# A nanobody at the edge of an NTF2-like fold

One aspartate stands out on our target, a nuclear transport factor 2 family protein from Sphingobacteriaceae. It sits where a loop becomes a strand, within reach of all three binding loops (CDRs) of the starting nanobody.

Target: MKSNREIIIAFNTAFDNSNSYDIAKFIADHFEWHLLGDSVIKGKENVLQFFADHPDMRVITVTKDHIIVDGDSASVAGEVQCTDKTGQIYDMYYCDVYELANGLITKMISYTVNKKK

Starting nanobody: QVKLEESGGGLVQAGGSLRLSCAASGSKFSTYKMGWFRQAPGKEREFVADINGEGDSTYYADSVKGRFTIYRDNYKNTVYLQMNSLKPEDTAVYYCNADIQRFGLDYWGQGTQVTVSS

Modelled complex:
């Protein structure tokens, strides 16, 4: 049985690689992804469809500067560079806050700050 | 993966009204924050208004607050900009935007011209 810390680390690896098969293993059916300022994607199927709809989106680099796990709550913060279909690079600071239950992630709340150039 | 098509622009007298529409196709519309921007000749593109995916949080530039209203219909995959009390200063090409900040996903329409005459 994986600890919540092990679950968060493995999920982040799958998420950063857009590996929908592995992502699905770590999230509850009723998982919610709160993209603060933008929208909420509700349900495992809709989250997996999001990755299927954006095959050219990918992480170029990512750091995990802070990993905090306390009971059924966690946060991971760092820096990330993403690219889109056009090859444009987007640089961001991020903090993802998690809730877990029964060894599955039930909520992810993403805080994003664009780096200005 | 998202295509945006604006419509509803045109020529209108000062004090008049127009409603812009932006139809989206492709990915699930409710996933995106939708916005309107405008660009007058020789000026930088400037923010006008936006609305979150759920449609319950909006934000307006000071220059249009109280005169413009953004709203969306997630069944029709369309975002609207109702523009009232139009001024010649509102003359610009208006662009629709769909955005997800977490991944830098940012899509733009072709623009629709709004011209406000005295």
């Amino acid at each position: 049985m994986k600890s919540n810390r092990e679950i968060i680390i493995a999920f982040n690896t799958a998420f950063d690689n857009s590996n929908s098969y592995d992502i699905a293993k770590f999230i509850a059916d009723h998982f919610e992804w709160h993209l603060l300022g933008d929208s909420v994607i509700k349900g495992k199927e809709n989250v997996l469809q999001f990755f299927a709809d954006h095959p050219d989106m990918r992480v170029i680099t990512v750091t995990k500067d802070h990993i905090i796990v306390d009971g059924d709550s966690a946060s991971v913060a760092g820096e990330v560079q993403c690219t889109d279909k056009t090859g444009q690079i987007y640089d961001m600071y991020y903090c993802d806050v998690y809730e877990l239950a029964n060894g599955l992630i039930t909520k992810m709340i993403s805080y994003t700050v664009n780096k200005k150039k | 993966q998202v295509k945006l098509e604006e419509s509803g622009g045109g020529l209108v007298q000062a004090g008049g009204s127009l409603r812009l529409s932006c139809a989206a196709s492709g990915s699930k519309f409710s996933t995106y924050k939708m916005g309107w921007f405008r660009q007058a000749p020789g000026k930088e593109r400037e923010f006008v208004a936006d609305i979150n995916g759920e449609g319950d949080s909006t934000y307006y530039a000071d220059s249009v607050k109280g005169r413009f209203t953004i709203y969306r219909d997630n069944y029709k995959n369309t975002v609207y900009l109702q523009m009232n009390s139009l001024k010649p200063e509102d003359t610009a090409v208006y662009y629709c935007n769909a955005d997800i900040q977490r991944f830098g996903l940012d899509y733009w329409g072709q623009g629709t011209q709004v011209t406000v005459s005295s």

That aspartate is the target's Asp38. Numbering runs sequentially along each chain, without an antibody scheme. Every substitution is in the binder, and each mutant is built on the best design so far, called the template. Structures and binding effects alike are computed, not measured, and may be mistaken.

## 1. E54R and G104S

Problem: Glu54 in CDR2 rests against the target's Ser39 and Val40, hydrogen-bonding to the Val40 backbone. In CDR3, the Gly104 backbone bonds to target Tyr90. Do E54R and G104S reduce affinity?

Solution: Yes, predicted affinity falls sharply. No reliable binding pose emerges, so the effects of the charge reversal and the added serine side chain cannot be separated.

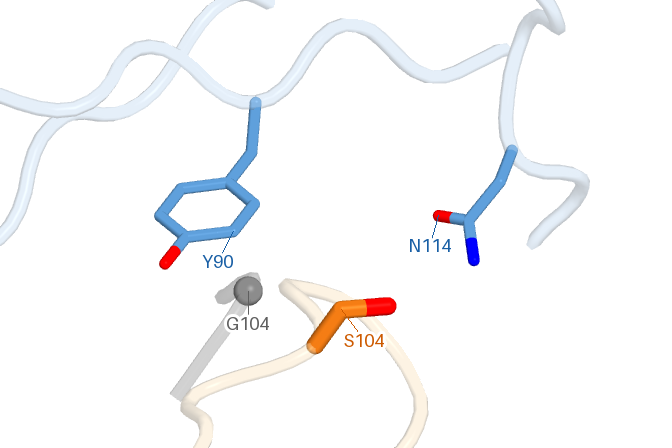
G104S laid onto the earlier design's pose, with the old residue in gray, the new side chain in orange and target Tyr90 and Asn114 in blue. Here and below, any dashes link polar atoms that lie close in one sampled model; the text follows the consensus of the predictions, so the two can differ.

## 2. T31V and Q101K

Problem: Thr31 in CDR1 touches target Ile41 and Phe50, and its backbone bonds to Ser39. Gln101 in CDR3 hydrogen-bonds to target Asp38 through both backbone and side chain. Do T31V and Q101K improve binding?

Solution: Yes, predicted binding goes up, and this mutant becomes the template. The backbone bonds survive, Val31 stays against target Ile41, and Lys101 reaches target Thr112, although binder Lys33 loses its salt bridge to Asp38. Valine may suit its greasy neighbor, and lysine the nearby negative charge, but neither is tested alone.

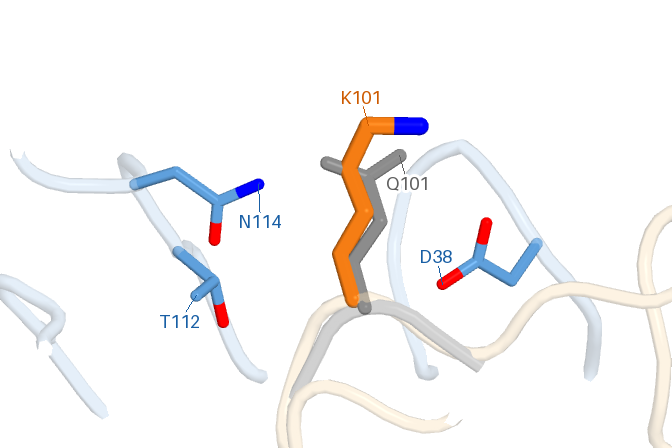
Q101K beside target Asp38, Thr112 and Asn114.

## 3. S27Y, V31Y and E54V

Problem: Ser27 in CDR1 grazes target Asp53 and His54, Val31 meets target Ile41, and Glu54 bonds to the target's Val40 backbone. Are S27Y, V31Y and E54V an upgrade?

Solution: No, they are a predicted downgrade. Both tyrosines hydrogen-bond to target Asp53, and Tyr31 also bonds to the backbone of target Gln49 and Phe50. Val54 still touches Val40 but cannot hydrogen-bond through its side chain, a loss that may outweigh those gains.

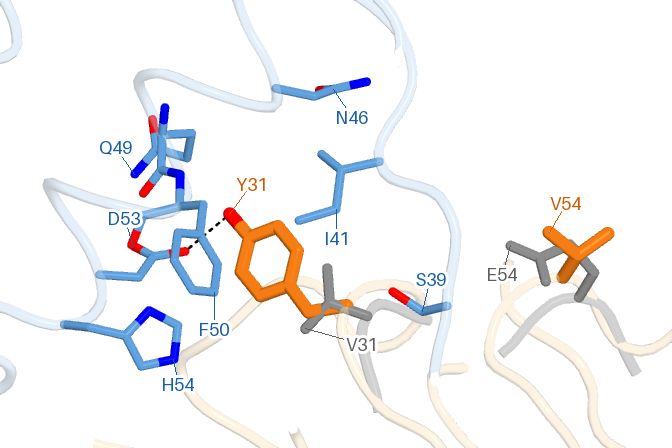
V31Y and E54V, with target Ser39, Ile41, Gln49, Phe50 and Asp53.

## 4. K101W and L105T

Problem: In CDR3, Lys101 contacts target Asp38 and Thr112, while Leu105 leans on target His54 and Met57. Do K101W and L105T weaken binding?

Solution: Yes, computed affinity drops steeply, and the binder cannot be placed with confidence. Tryptophan replaces a charge with bulk, and threonine offers less nonpolar surface than leucine. Either could be responsible.

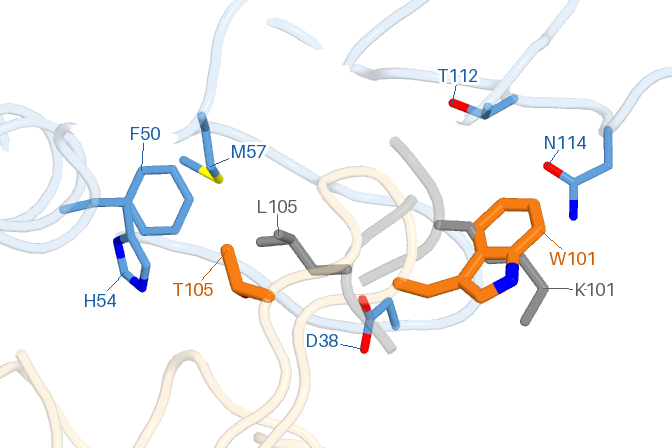
K101W and L105T among target Asp38, Phe50, His54, Met57 and Thr112.

## 5. E54D, G104S and Y107F

Problem: Glu54 holds the target's Val40 backbone. In CDR3, Gly104 skims target Tyr90 and Met92, and Tyr107 brushes target His54. Does the nanobody bind better with E54D, G104S and Y107F?

Solution: No, it is predicted to bind far worse, with no dependable pose. Aspartate keeps the charge but may lack the reach. G104S also appeared in the first mutant, so it remains a suspect.

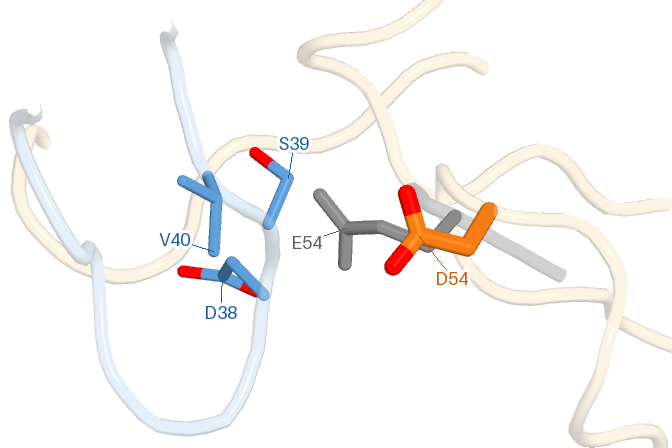
E54D near target Asp38, Ser39 and Val40.

## 6. D99G, K101R and G104A

Problem: Asp99 in CDR3 puts a negative charge close to target Asp38. Lys101 bonds to that aspartate through its backbone, and Gly104 hardly meets target Tyr90. Do D99G, K101R and G104A improve on the template?

Solution: Yes, this is a predicted upgrade, and all three carry forward. Arg101 forms a salt bridge with target Asp38 and bonds to the Gly37 backbone, while Ala104 settles against target Tyr90. Binder Lys28 loses a hydrogen bond to target Asn46. Exchanging repulsion for attraction around Asp38 plausibly helps, though the credit belongs to the group.

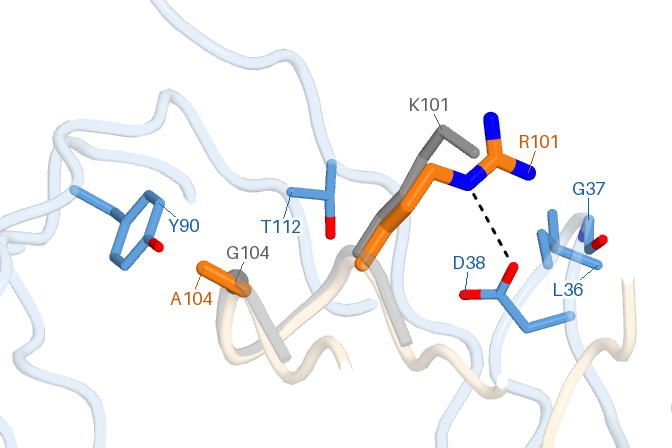
K101R and G104A, with target Gly37, Asp38, Tyr90 and Thr112.

## 7. N52H and R101Y

Problem: Asn52 in CDR2 lies at the fringe of target Gly37 and Asp38, which binder Arg101 engages directly. Do N52H and R101Y lower affinity?

Solution: Yes, modelled affinity is much lower. His52 picks up a bond to the target's Gly37 backbone, and Tyr101 turns toward target Thr112, Val113 and Asn114. These contacts apparently fail to make up for the arginine's salt bridge.

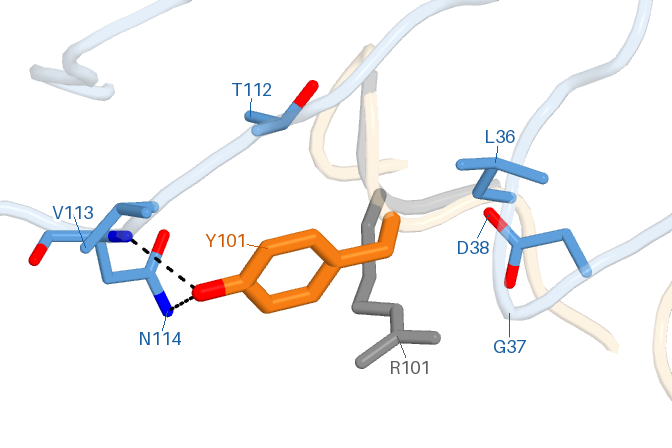
R101Y with target Gly37, Asp38, Thr112, Val113 and Asn114.

## 8. G53S, E54D and A104G

Problem: Gly53 in CDR2 pairs backbone to backbone with target Asp38, Glu54 bonds to target Val40, and Ala104 touches target Tyr90. Do G53S, E54D and A104G strengthen binding?

Solution: No, predicted binding is far weaker. Ser53 keeps the pairing and bonds to the target's Val40 backbone, but Asp54 makes no lasting contact. Gly104 trades packing for a backbone bond to Tyr90. The shorter acid and the missing methyl group are both plausible costs.

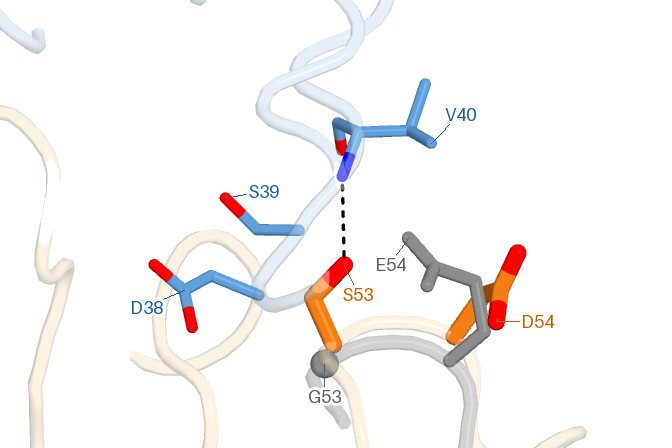
G53S and E54D along target Asp38, Ser39 and Val40.

## 9. Y32M, K33R and G99F

Problem: In CDR1, Tyr32 hydrogen-bonds to target His54, and Lys33 again has its salt bridge to target Asp38 in this template. Gly99 scarcely reaches that aspartate. Are Y32M, K33R and G99F a step up?

Solution: No, they are a large predicted step down. Met32 only brushes target His54, Arg33 swaps the salt bridge for a bond to the target's Gly37 backbone, and Phe99 adds almost no contact. The lost polar interactions are the likeliest cause.

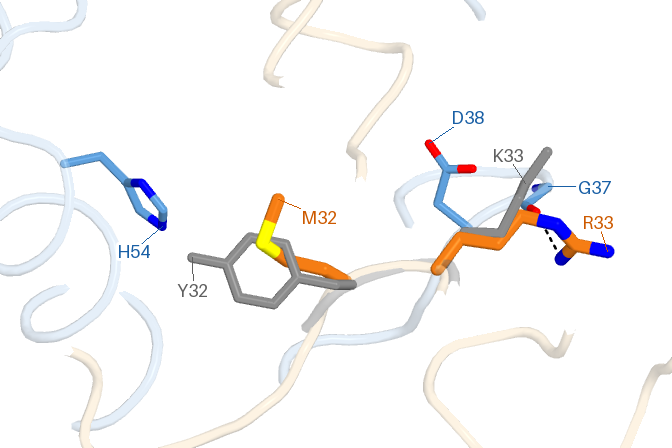
K33R and Y32M with target Gly37, Asp38 and His54.

## 10. K28L, E54Q and R102Y

Problem: Lys28 in CDR1 touches target Asn46, and Glu54 bonds to target Val40. Arg102 in CDR3 lies against target Leu35, Tyr94 and Ser110 and forms a salt bridge with Asp96. Do K28L, E54Q and R102Y cost affinity?

Solution: Yes, the predicted cost is heavy. Leu28 gains target Gln49 and Phe50, and Tyr102 contacts target Leu35, Ser110 and Thr112. However, the Asp96 salt bridge disappears, Gln54 disengages, and binder Gly53 loses its backbone pairing. Extra packing seems a poor substitute for these polar anchors.

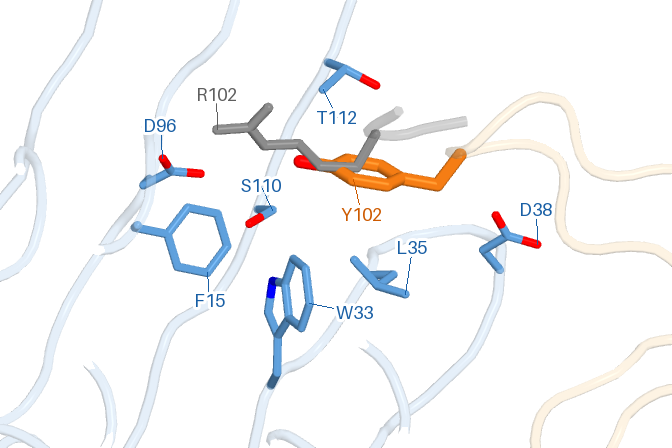
R102Y among target Trp33, Leu35, Asp96, Ser110 and Thr112.

## 11. S27G and E54V

Problem: Ser27 now rests on target Asp53, and Glu54 lies along target Ser39 and Val40. Do S27G and E54V make a better binder?

Solution: No, computed binding is much worse. Gly27 keeps only a glancing contact, Val54 has no steady partner, and binder Arg101 loses its packing against target Asp38. As before, removing the glutamate may loosen the hold on this strand.

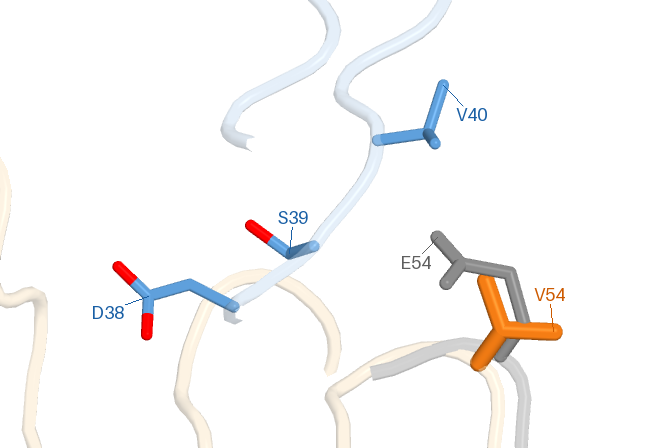
E54V beside target Asp38, Ser39 and Val40.

## 12. G53A and L105N

Problem: Gly53 pairs with the target's Asp38 backbone, and Leu105 covers target Phe50, His54 and Met57. Are G53A and L105N an upgrade?

Solution: No, they are a severe predicted downgrade, without a trustworthy pose. Polar asparagine is probably a poor match for the largely nonpolar patch, and alanine's part is unclear.

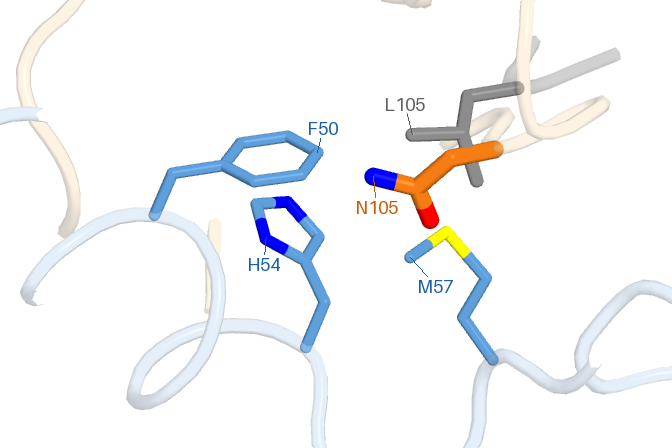
L105N with target Phe50, His54 and Met57.

## 13. Y32T and R102K

Problem: Tyr32 bonds to target His54, and Arg102 pairs its charge with target Asp96. Do Y32T and R102K reduce affinity?

Solution: Yes, expected affinity plunges, and the complex is too uncertain to read contacts from. Threonine may be too short to replace tyrosine, while lysine keeps the charge but lacks arginine's broad hydrogen-bonding tip.

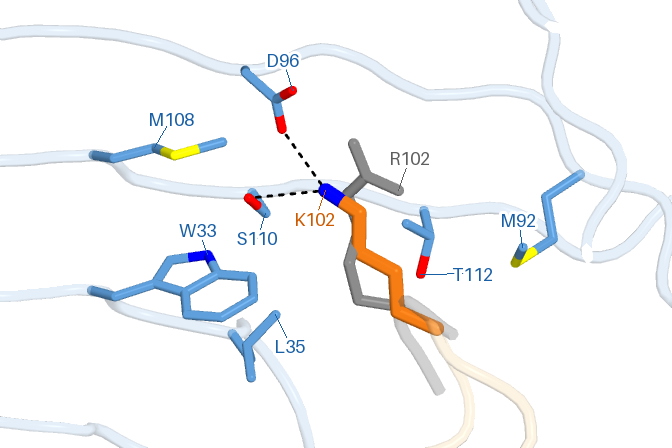
R102K among target Trp33, Leu35, Asp96 and Ser110.

## 14. G53R and A104S

Problem: Gly53 sits against the target's Asp38 backbone, and Ala104 against target Tyr90. Do G53R and A104S help binding?

Solution: No, predicted binding is far poorer, and no convincing arrangement appears. Arginine may crowd the backbone pairing. Serine at position 104 has accompanied large losses before, but always with other substitutions.

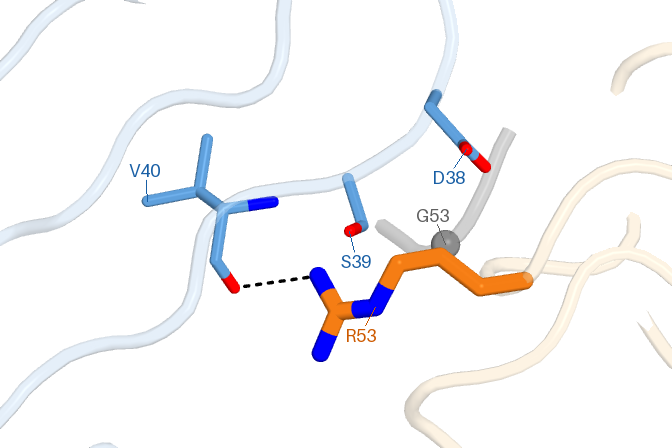
G53R near target Asp38, Ser39 and Val40.

## 15. I100H and L105Q

Problem: Ile100 in CDR3 nestles against target Leu35 and Phe50, and Leu105 shares that phenylalanine. Do I100H and L105Q improve on the template?

Solution: No, this mutant is predicted to fall far behind, and its position on the target is unresolved. Making both side chains more polar probably weakens the hydrophobic center of the interface.

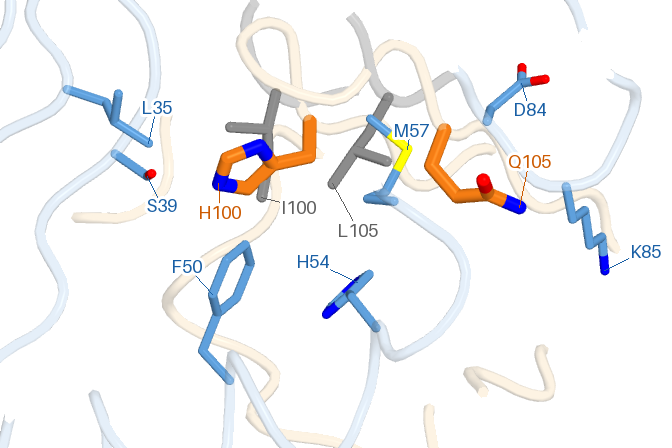
I100H and L105Q with target Leu35, Phe50, His54 and Met57.

## 16. S27Y, R101N and Y107Q

Problem: Ser27 touches target Asp53, Arg101 grips target Gly37 and Asp38, and Tyr107 grazes target His54. Do S27Y, R101N and Y107Q weaken binding?

Solution: Yes, modelled affinity decreases greatly, leaving no credible pose to inspect. Short, neutral asparagine cannot reproduce the arginine's salt bridge, which makes R101N a reasonable suspect.

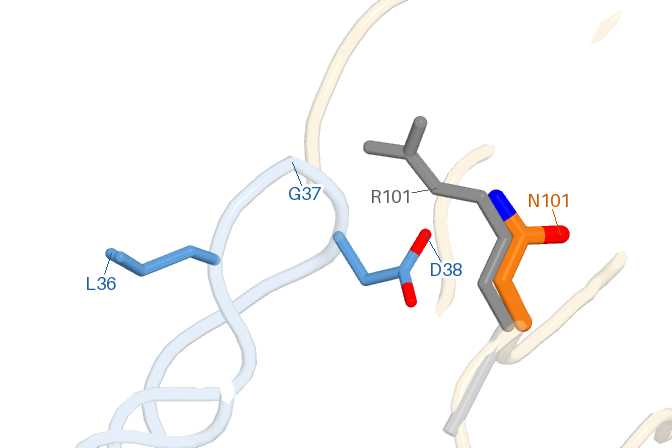
R101N beside target Leu36, Gly37 and Asp38.

## 17. Y32H, G99R and A104Y

Problem: Tyr32 bonds to target His54, Gly99 lies just within reach of target Asp38, and Ala104 meets target Tyr90. Does binding rise with Y32H, G99R and A104Y?

Solution: No, predicted binding falls a long way. His32 loses the hydrogen bond, Arg99 forms no salt bridge, and Tyr104 still meets only Tyr90. Binder Ile100 and Leu105 lose contact with target Leu35 and Phe50 respectively, suggesting that the added bulk shifts CDR3.

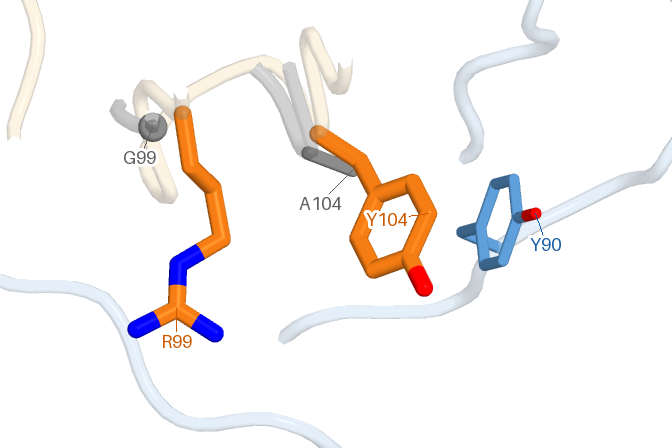
A104Y and G99R with target Tyr90.

## 18. V31L and Y107W

Problem: Val31 touches target Ile41 and bonds through its backbone to Ser39, while Tyr107 skims target His54. Are V31L and Y107W a step forward?

Solution: No, they are a major predicted step back, with no well-defined pose. Both side chains grow and might not fit, but the contacts do not explain the result.

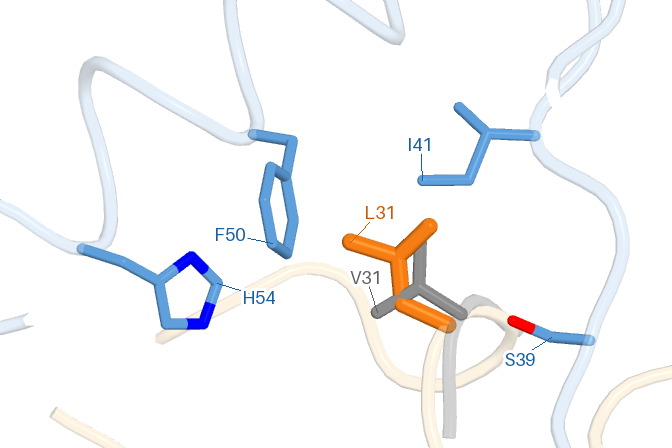
V31L among target Ser39, Ile41, Phe50 and His54.

## 19. S27R and K28L

Problem: Ser27 and Lys28 touch the target's helical residues Asp53 and Asn46 respectively. Do S27R and K28L lower affinity?

Solution: Yes, predicted affinity decreases. Arg27 gains a salt bridge to target Asp53, and Leu28 spreads onto target Gln49 and Phe50, but binder Arg101 loses its packing against target Asp38. Gains on the helix may come at the strand's expense.

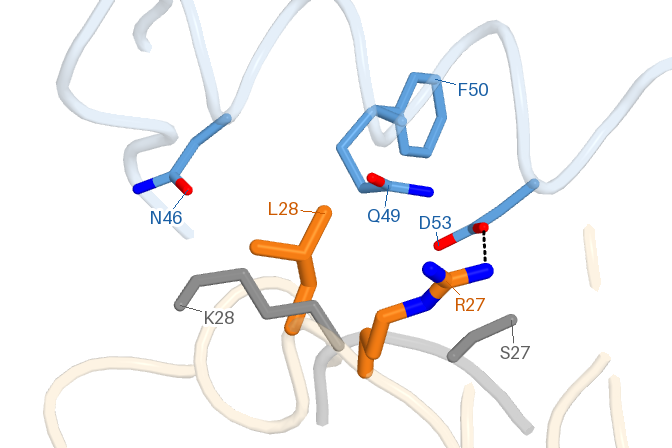
K28L and S27R with target Asn46, Gln49, Phe50 and Asp53.

## The resulting design

The best design is mutant 6, which differs from the start by T31V, D99G, Q101R and G104A. It is predicted to bind far better than the starting nanobody, with moderate confidence in the modelled interface.

Final sequence: QVKLEESGGGLVQAGGSLRLSCAASGSKFSVYKMGWFRQAPGKEREFVADINGEGDSTYYADSVKGRFTIYRDNYKNTVYLQMNSLKPEDTAVYYCNAGIRRFALDYWGQGTQVTVSS

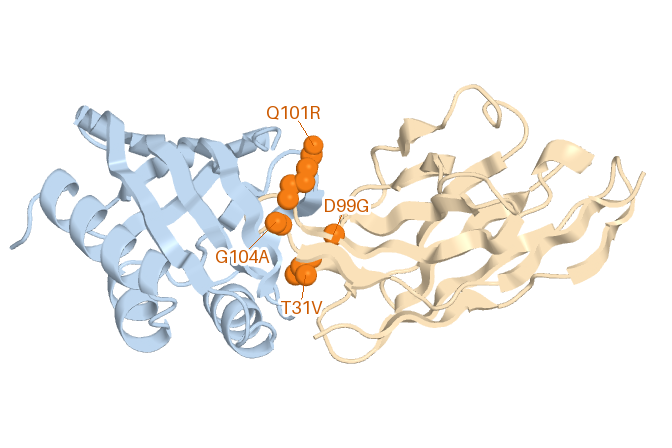
The whole final complex, with the target in pale blue, the binder in pale orange and the side chains that differ from the start as orange spheres.

## What this target wants

The predictions favor positive charges placed where they can pair with the target's acids: binder Lys33 and Arg101 at Asp38, and binder Arg102 at Asp96. The preferred design also drops the competing acid at binder position 99. Along the target's strand from Asp38 to Val40, it keeps backbone bonds from Val31 and Gly53 and the long side chain of Glu54. Every mutant that replaces this glutamate is predicted to bind worse.

The predictions also favor a hydrophobic CDR3. Binder Ile100 and Leu105 cover the patch around target Phe50, joined by Phe103, which is never varied and also reaches target Phe15, Trp33 and Met57. A small Ala104 meets target Tyr90, and Tyr32 supplies a hydrogen bond to target His54.

Because substitutions always come in groups, these preferences are inferences. They argue against polar residues at binder positions 100 and 105, added bulk at 99 and 104, and even conservative swaps at the charged anchors. They also caution against accepting new contacts on the target's helix at the price of those around Asp38.